A minibinder along the edge of a DUF2963 domain

A tyrosine stands out from an exposed strand of our target, offering a binder both a ring to rest against and a hydroxyl to hydrogen-bond with. The target is a DUF2963 domain-containing protein from Ziziphus jujuba witches'-broom phytoplasma. Every structure here is a model, and computation, not experiment, decides whether a mutation strengthens binding, weakens it or leaves it alone.

Here is the target: MKYTSFRTKSKKINYINEYNPYTGKLIKKTYYQSDGKTIENIIDYDLCSRKKIKETHFISDGKTINYIEEFFPSTGHKIKETYFRNDGKTIKYISEYDTFIENFFIENLFEILIKKTWFQDDGRKICYIEEFNPLKGNKIKLTQFQFDGKTISYITEYDPSNDN

And here is the starting binder: MEILFFDADGETDLTEADLTPEQRRQFDDVIAERQRRIDNGEGVLRTRAFLEIQGRPIMILIRAN

Structure prediction before any mutation:
Amino acid sequence: MKYTSFRTKSKKINYINEYNPYTGKLIKKTYYQSDGKTIENIIDYDLCSRKKIKETHFISDGKTINYIEEFFPSTGHKIKETYFRNDGKTIKYISEYDTFIENFFIENLFEILIKKTWFQDDGRKICYIEEFNPLKGNKIKLTQFQFDGKTISYITEYDPSNDN
Amino acid sequence: MEILFFDADGETDLTEADLTPEQRRQFDDVIAERQRRIDNGEGVLRTRAFLEIQGRPIMILIRAN
Repeated sequence: MKYTSFRTKSKKINYINEYNPYTGKLIKKTYYQSDGKTIENIIDYDLCSRKKIKETHFISDGKTINYIEEFFPSTGHKIKETYFRNDGKTIKYISEYDTFIENFFIENLFEILIKKTWFQDDGRKICYIEEFNPLKGNKIKLTQFQFDGKTISYITEYDPSNDN
Repeated sequence: MEILFFDADGETDLTEADLTPEQRRQFDDVIAERQRRIDNGEGVLRTRAFLEIQGRPIMILIRAN
């Protein structure tokens, strides 16, 4: 079951919603660029929680993937971004975020980058890993790997108090 | 700059002179990358490079004096 939304002035497609025919719940939303033909992004929803679980973002051609966001279904918080090289298939890097769950009166806010994994040109072997202070957001460690993507070449540690 | 060579038993008497030409190239690359990050304003404290020298697992500690 589908619903099509149109832009008021141009009458071009803005987005298309797709619903589970048995539950009536939203399962997918496709946003279009201003031409109403070229995809901008796609949002997938969790059937149980009704929250976003995945967002796929395309470059301007509407066909080549730029990056994918993944969300924790229970909280709706982002947990992962996967960025691709120009072919839309080979992973360039993965960013991981704190999956903090509401146990504080003041929830620790949102999408805190904690780790970034950079891949070699094959998108499979690790090149290096950066780790970040979850409270300040500054880099605290870099681990460089050899060409095998498994053996550590060197580790650089950073001043945990460094604000620049 | 301080450069110290460690094995499983502690600090060794190894120096840069004990590196093979390929190991020296690898070591120089680590030093150059460390310096590039320092020059870019990154707050580098220490760098630990891992090499097998004369069949021994060695950690080379690189830090400011």

Residues numbered above 100 belong to the target, and our tyrosine is Y154. The binder's second strand pairs with the target's from S153 to E157. Its first helix lies over Y154, and the intervening loop reaches Y158 and K139. Each mutant builds on the current lead, initially this starting design, and only improvements are kept.

We begin on the strand, with L to M at position 45 and F to S at position 50. L45 rests on Y158 and D159, while F50 covers I152, Y154 and I155. Predicted binding is far weaker, and no reliable complex emerges. Serine probably leaves that hydrophobic patch bare, though methionine may contribute.

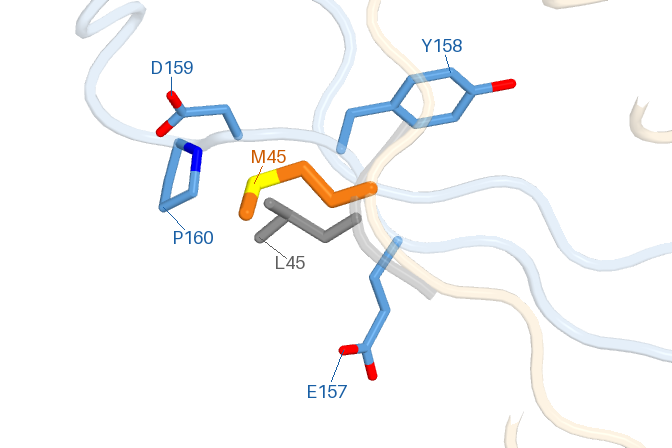
L45M near target E157, Y158 and D159, with the old side chain gray, the new one orange and target residues blue. Dashes in these pictures mark polar contacts in a single prediction; the discussion ignores those that don't recur across predictions.

In the loop, take E to L at position 42 and V to A at position 44. E42 makes a salt bridge with K139 and hydrogen-bonds to Y158; V44 sits against T156 and Y158. This mutant comes out far behind in the prediction, with no dependable placement. Losing the charge or the bulk could explain it.

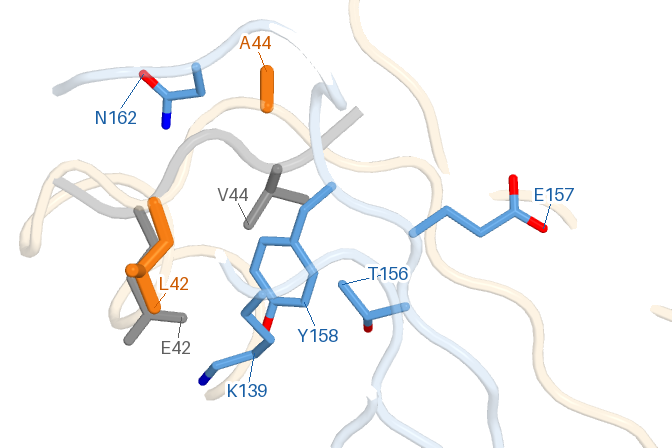
E42L and V44A near target K139, T156 and Y158.

Now combine V to L at position 30, V to T at position 44 and F to N at position 50. These residues all supply nonpolar contact, V30 against Y154. It is a much poorer predicted binder, and the model cannot settle on a complex. Polar groups at two packing positions are plausible culprits.

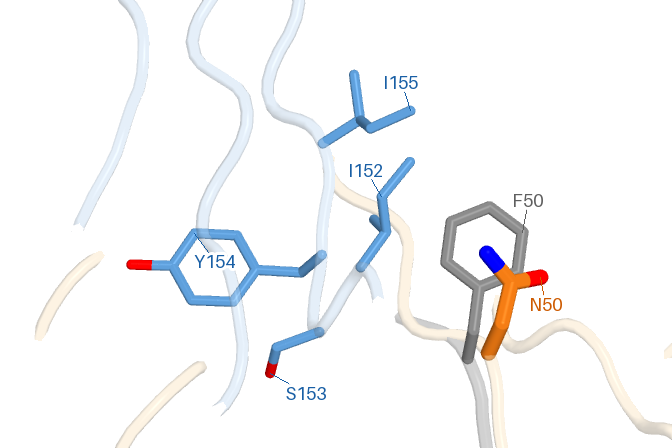
F50N near target I152, Y154 and I155.

What about E to D at position 42 with R to K at position 46? The originals form salt bridges with K139 and E157, respectively. The pair is predicted to diminish binding sharply, leaving no trustworthy arrangement. Both charges survive, so reach or geometry may matter.

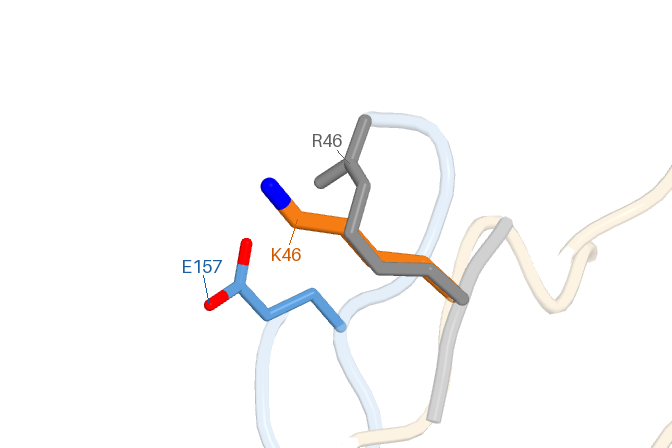
R46K beside target E157.

On the helix, we try E to D at position 33, where glutamate only grazes Y154. This is predicted to boost binding, and it becomes the current lead. D33 nestles against Y154 and hydrogen-bonds to it, apparently because the shorter side chain puts its carboxylate at a suitable distance.

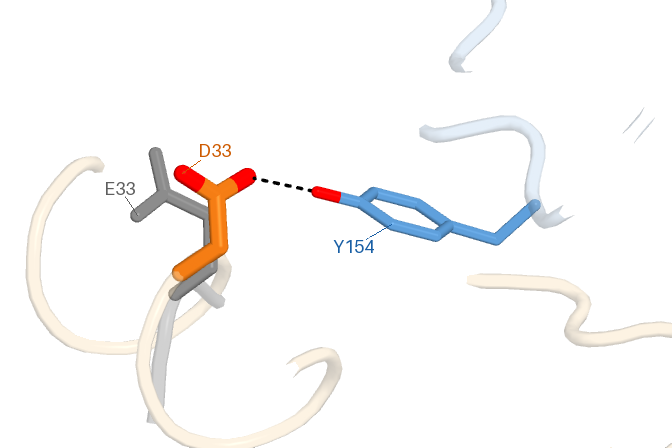
E33D beside target Y154.

Next come E to R at position 42, R to M at position 48 and A to R at position 49. E42 pairs with K139 and R48 with E157, while A49 brushes S153 and Y154. Predicted binding is far weaker, without a credible complex. Two salt bridges are forfeited, and arginine at 42 could repel K139.

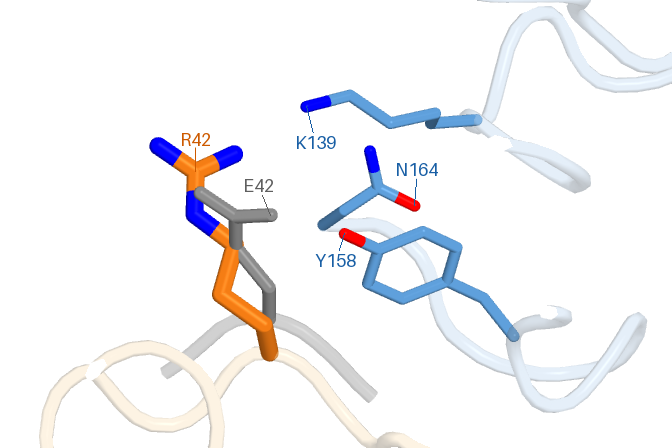
E42R near target K139 and Y158.

Consider R to A at position 37 and A to H at position 49. R37 touches L142 but sits near the similarly charged K139; A49 makes little contact. The mutant comes out ahead in the prediction, so we keep both mutations. H49 hydrogen-bonds to the S153 backbone, and A37 just skims Y158. Relieved repulsion, the new bond, or both may outweigh the loss of E42's hydrogen bond to Y158 and F50's contact with Y154.

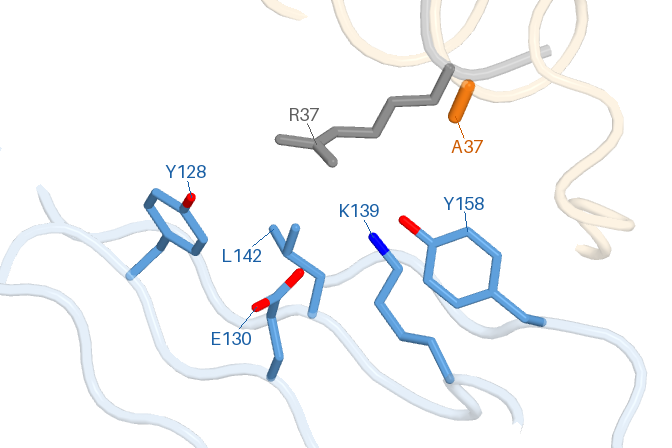
R37A near target K139, L142 and Y158.

Now take D to E at position 33, A to V at position 37 and E to R at position 42. D33 holds Y154, A37 is just within reach of Y158, and E42 pairs with K139. Together these are expected to hurt. V37 and R42 lie against Y158, but the Y154 hydrogen bond and K139 salt bridge disappear, which probably costs more.

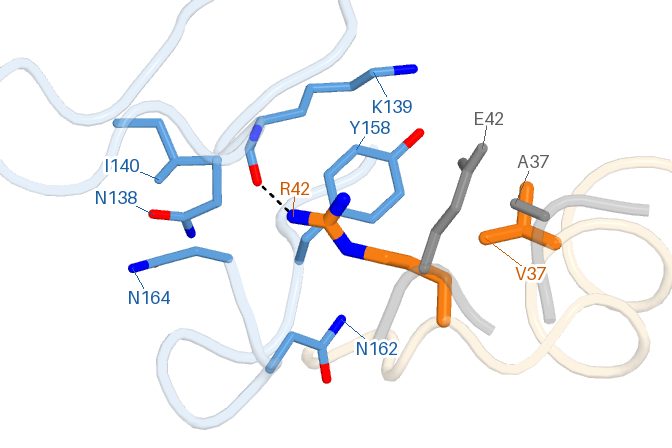
E42R and A37V near target K139 and Y158.

We turn to D to R at position 29, I to L at position 31 and R to Y at position 48. Only R48 steadily contacts the target, through its backbone to I155 and its charge to E157. This is a better predicted binder, and all three carry forward. Y48 lies across I155 and E157 and hydrogen-bonds to the latter, while R29 and L31 make no lasting contact. The added packing might help, but we cannot assign the credit.

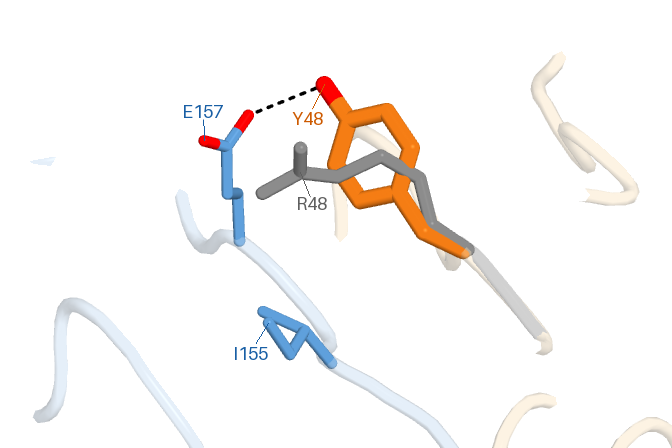
R48Y beside target I155 and E157.

Try N to R at position 40 and F to L at position 50. N40 scarcely meets N164, and F50 covers I152 and I155. Predicted binding is about the same. R40 approaches the positive K139, while L50 retains I152 and the backbone bond to S153. A smaller hydrophobic residue seems adequate here.

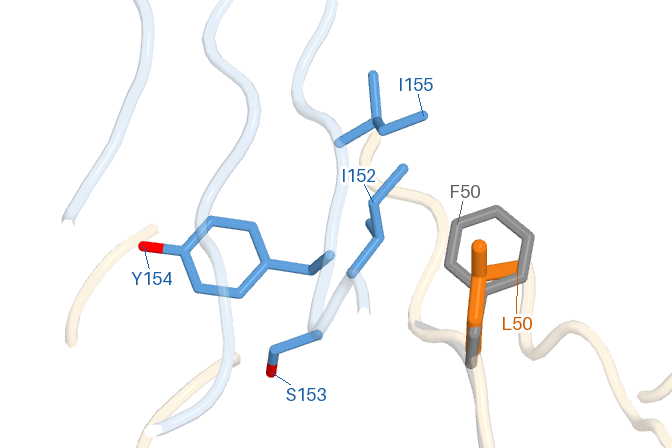
F50L near target I152, S153 and I155.

Next are V to I at position 30, G to T at position 41 and Y to I at position 48. V30 touches Y154, G41's backbone bonds to N162, and Y48 spans I155 and E157. The combination is predicted to diminish binding. Positions 30 and 41 keep their contacts, while I48 keeps only its backbone bond. The lost ring is one suspect, a loop strained by replacing glycine another.

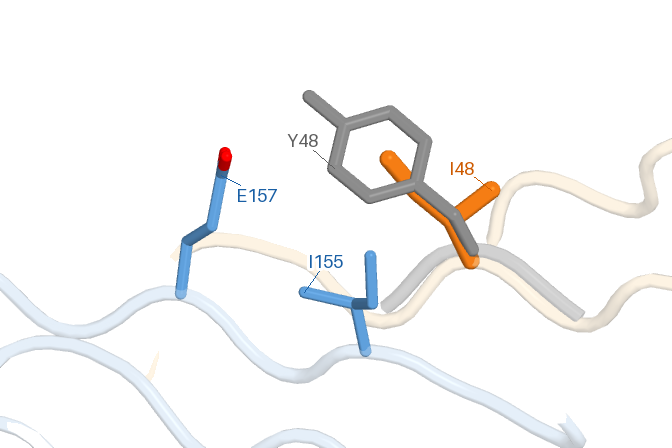
Y48I beside target I155 and E157.

Then we make Y to S at position 48 alone, removing the ring from I155 and E157. Predicted binding is essentially unchanged. S48 preserves the backbone bond, and R46 settles against E157. So the ring appears dispensable, and its loss alone is unlikely to explain the previous result.

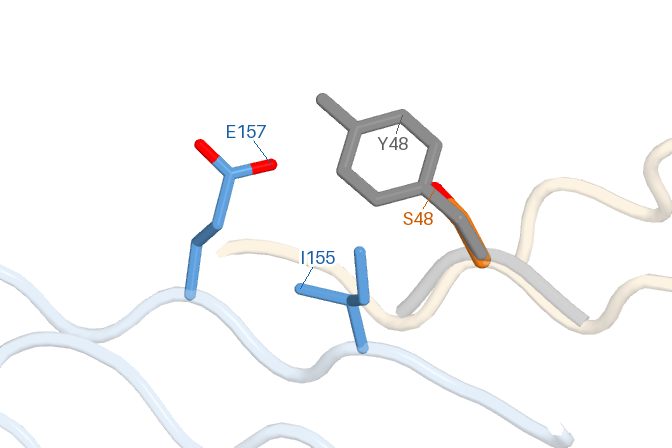
Y48S beside target I155 and E157.

Now R to Q at position 46, where arginine forms a salt bridge with E157. The prediction comes out level. Q46 touches and hydrogen-bonds to E157 with the backbone pairing intact, suggesting the charge is optional.

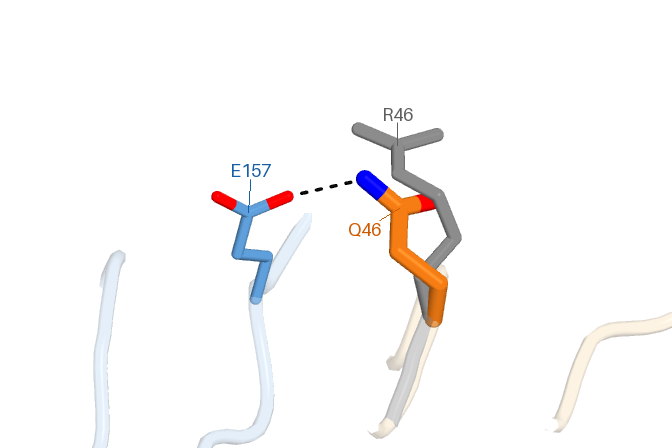
R46Q beside target E157.

Take V to N at position 30 and G to L at position 41, which contact Y154 and N162, respectively. This mutant comes out behind in the prediction. Both contacts persist, although H49 loses its bond to S153. The contacts offer no clear explanation; the loop may need glycine's freedom, or position 30 may suit asparagine poorly.

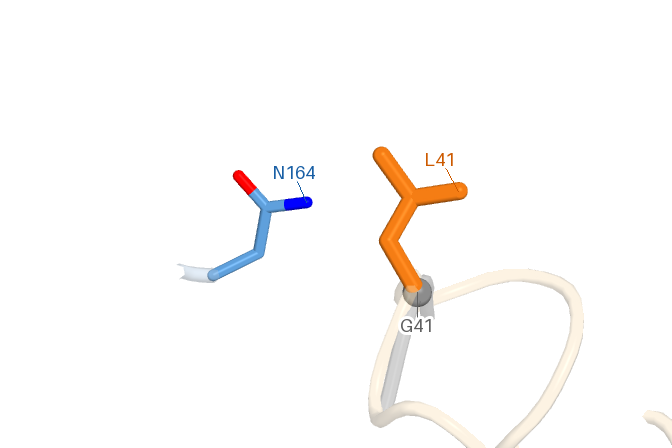
G41L near target N164.

Another pairing is V to T at position 30, against Y154, and R to F at position 46, opposite E157. Predicted binding holds roughly steady. T30, shaped like valine, still meets Y154, and F46 keeps the backbone pairing. The salt bridge and H49's bond go, while F50 regains Y154, so neither lost interaction looks essential.

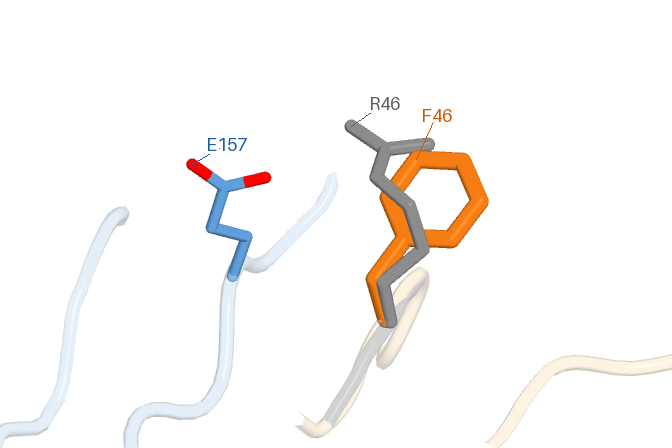
R46F beside target E157.

We combine L to I at position 31, which has no steady contact, with Y to S at position 48, over I155 and E157. Predicted binding barely moves. I31 stays clear, S48 keeps its backbone bond, and R46 again leans on E157. Neither L31 nor Y48 seems necessary to hold the earlier gain, which remains unexplained.

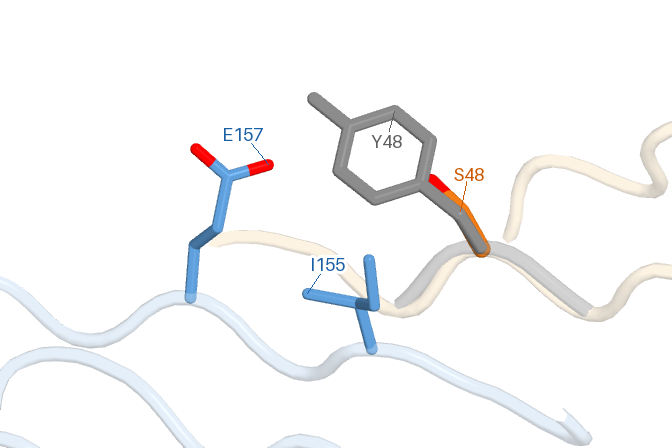
Y48S beside target I155 and E157.

Now T to N at position 47, where threonine presses on Y154 and hydrogen-bonds to T156. This is expected to hurt badly, and no convincing complex forms. Threonine's branched shape favors a strand and offers both methyl and hydroxyl; asparagine probably cannot fill those roles.

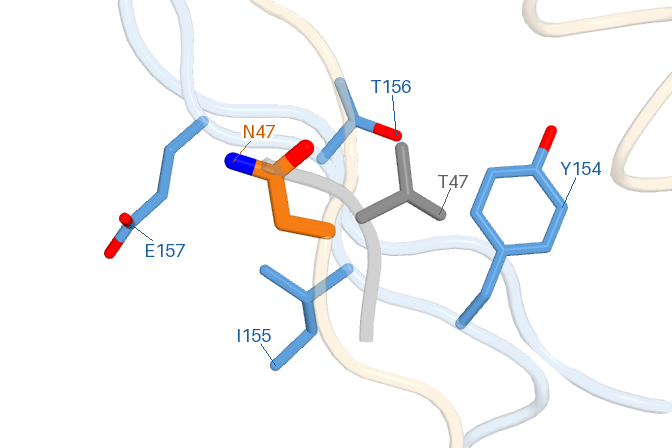
T47N near target Y154 and T156.

The best design therefore carries R29, L31, D33, A37, Y48 and H49. Its predicted binding is far stronger than the start's, with a confidently modelled interface.

Its sequence is: MEILFFDADGETDLTEADLTPEQRRQFDRVLADRQRAIDNGEGVLRTYHFLEIQGRPIMILIRAN

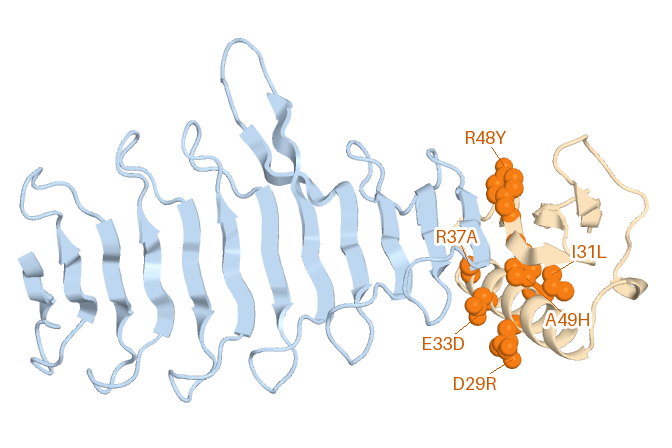
The final complex, with the target pale blue, the binder pale orange and side chains changed from the start as orange spheres.

What does this target want? The predictions favor backbone pairing along its exposed strand, with Y154 held by T47, a short acid at 33 and a compact branched residue at 30. Single mutations directly support T47 and D33. From combined mutations, they also favor glycine at 41, glutamate at 42 facing K139, nonpolar packing at 44 and 45, a hydrophobic residue at 50, and A37 together with H49. Positions 46 and 48 accept varied side chains while their backbones stay paired. The mutations to avoid, by these predictions, are asparagine at 47, small polar residues at 50, and replacements for G41 or E42.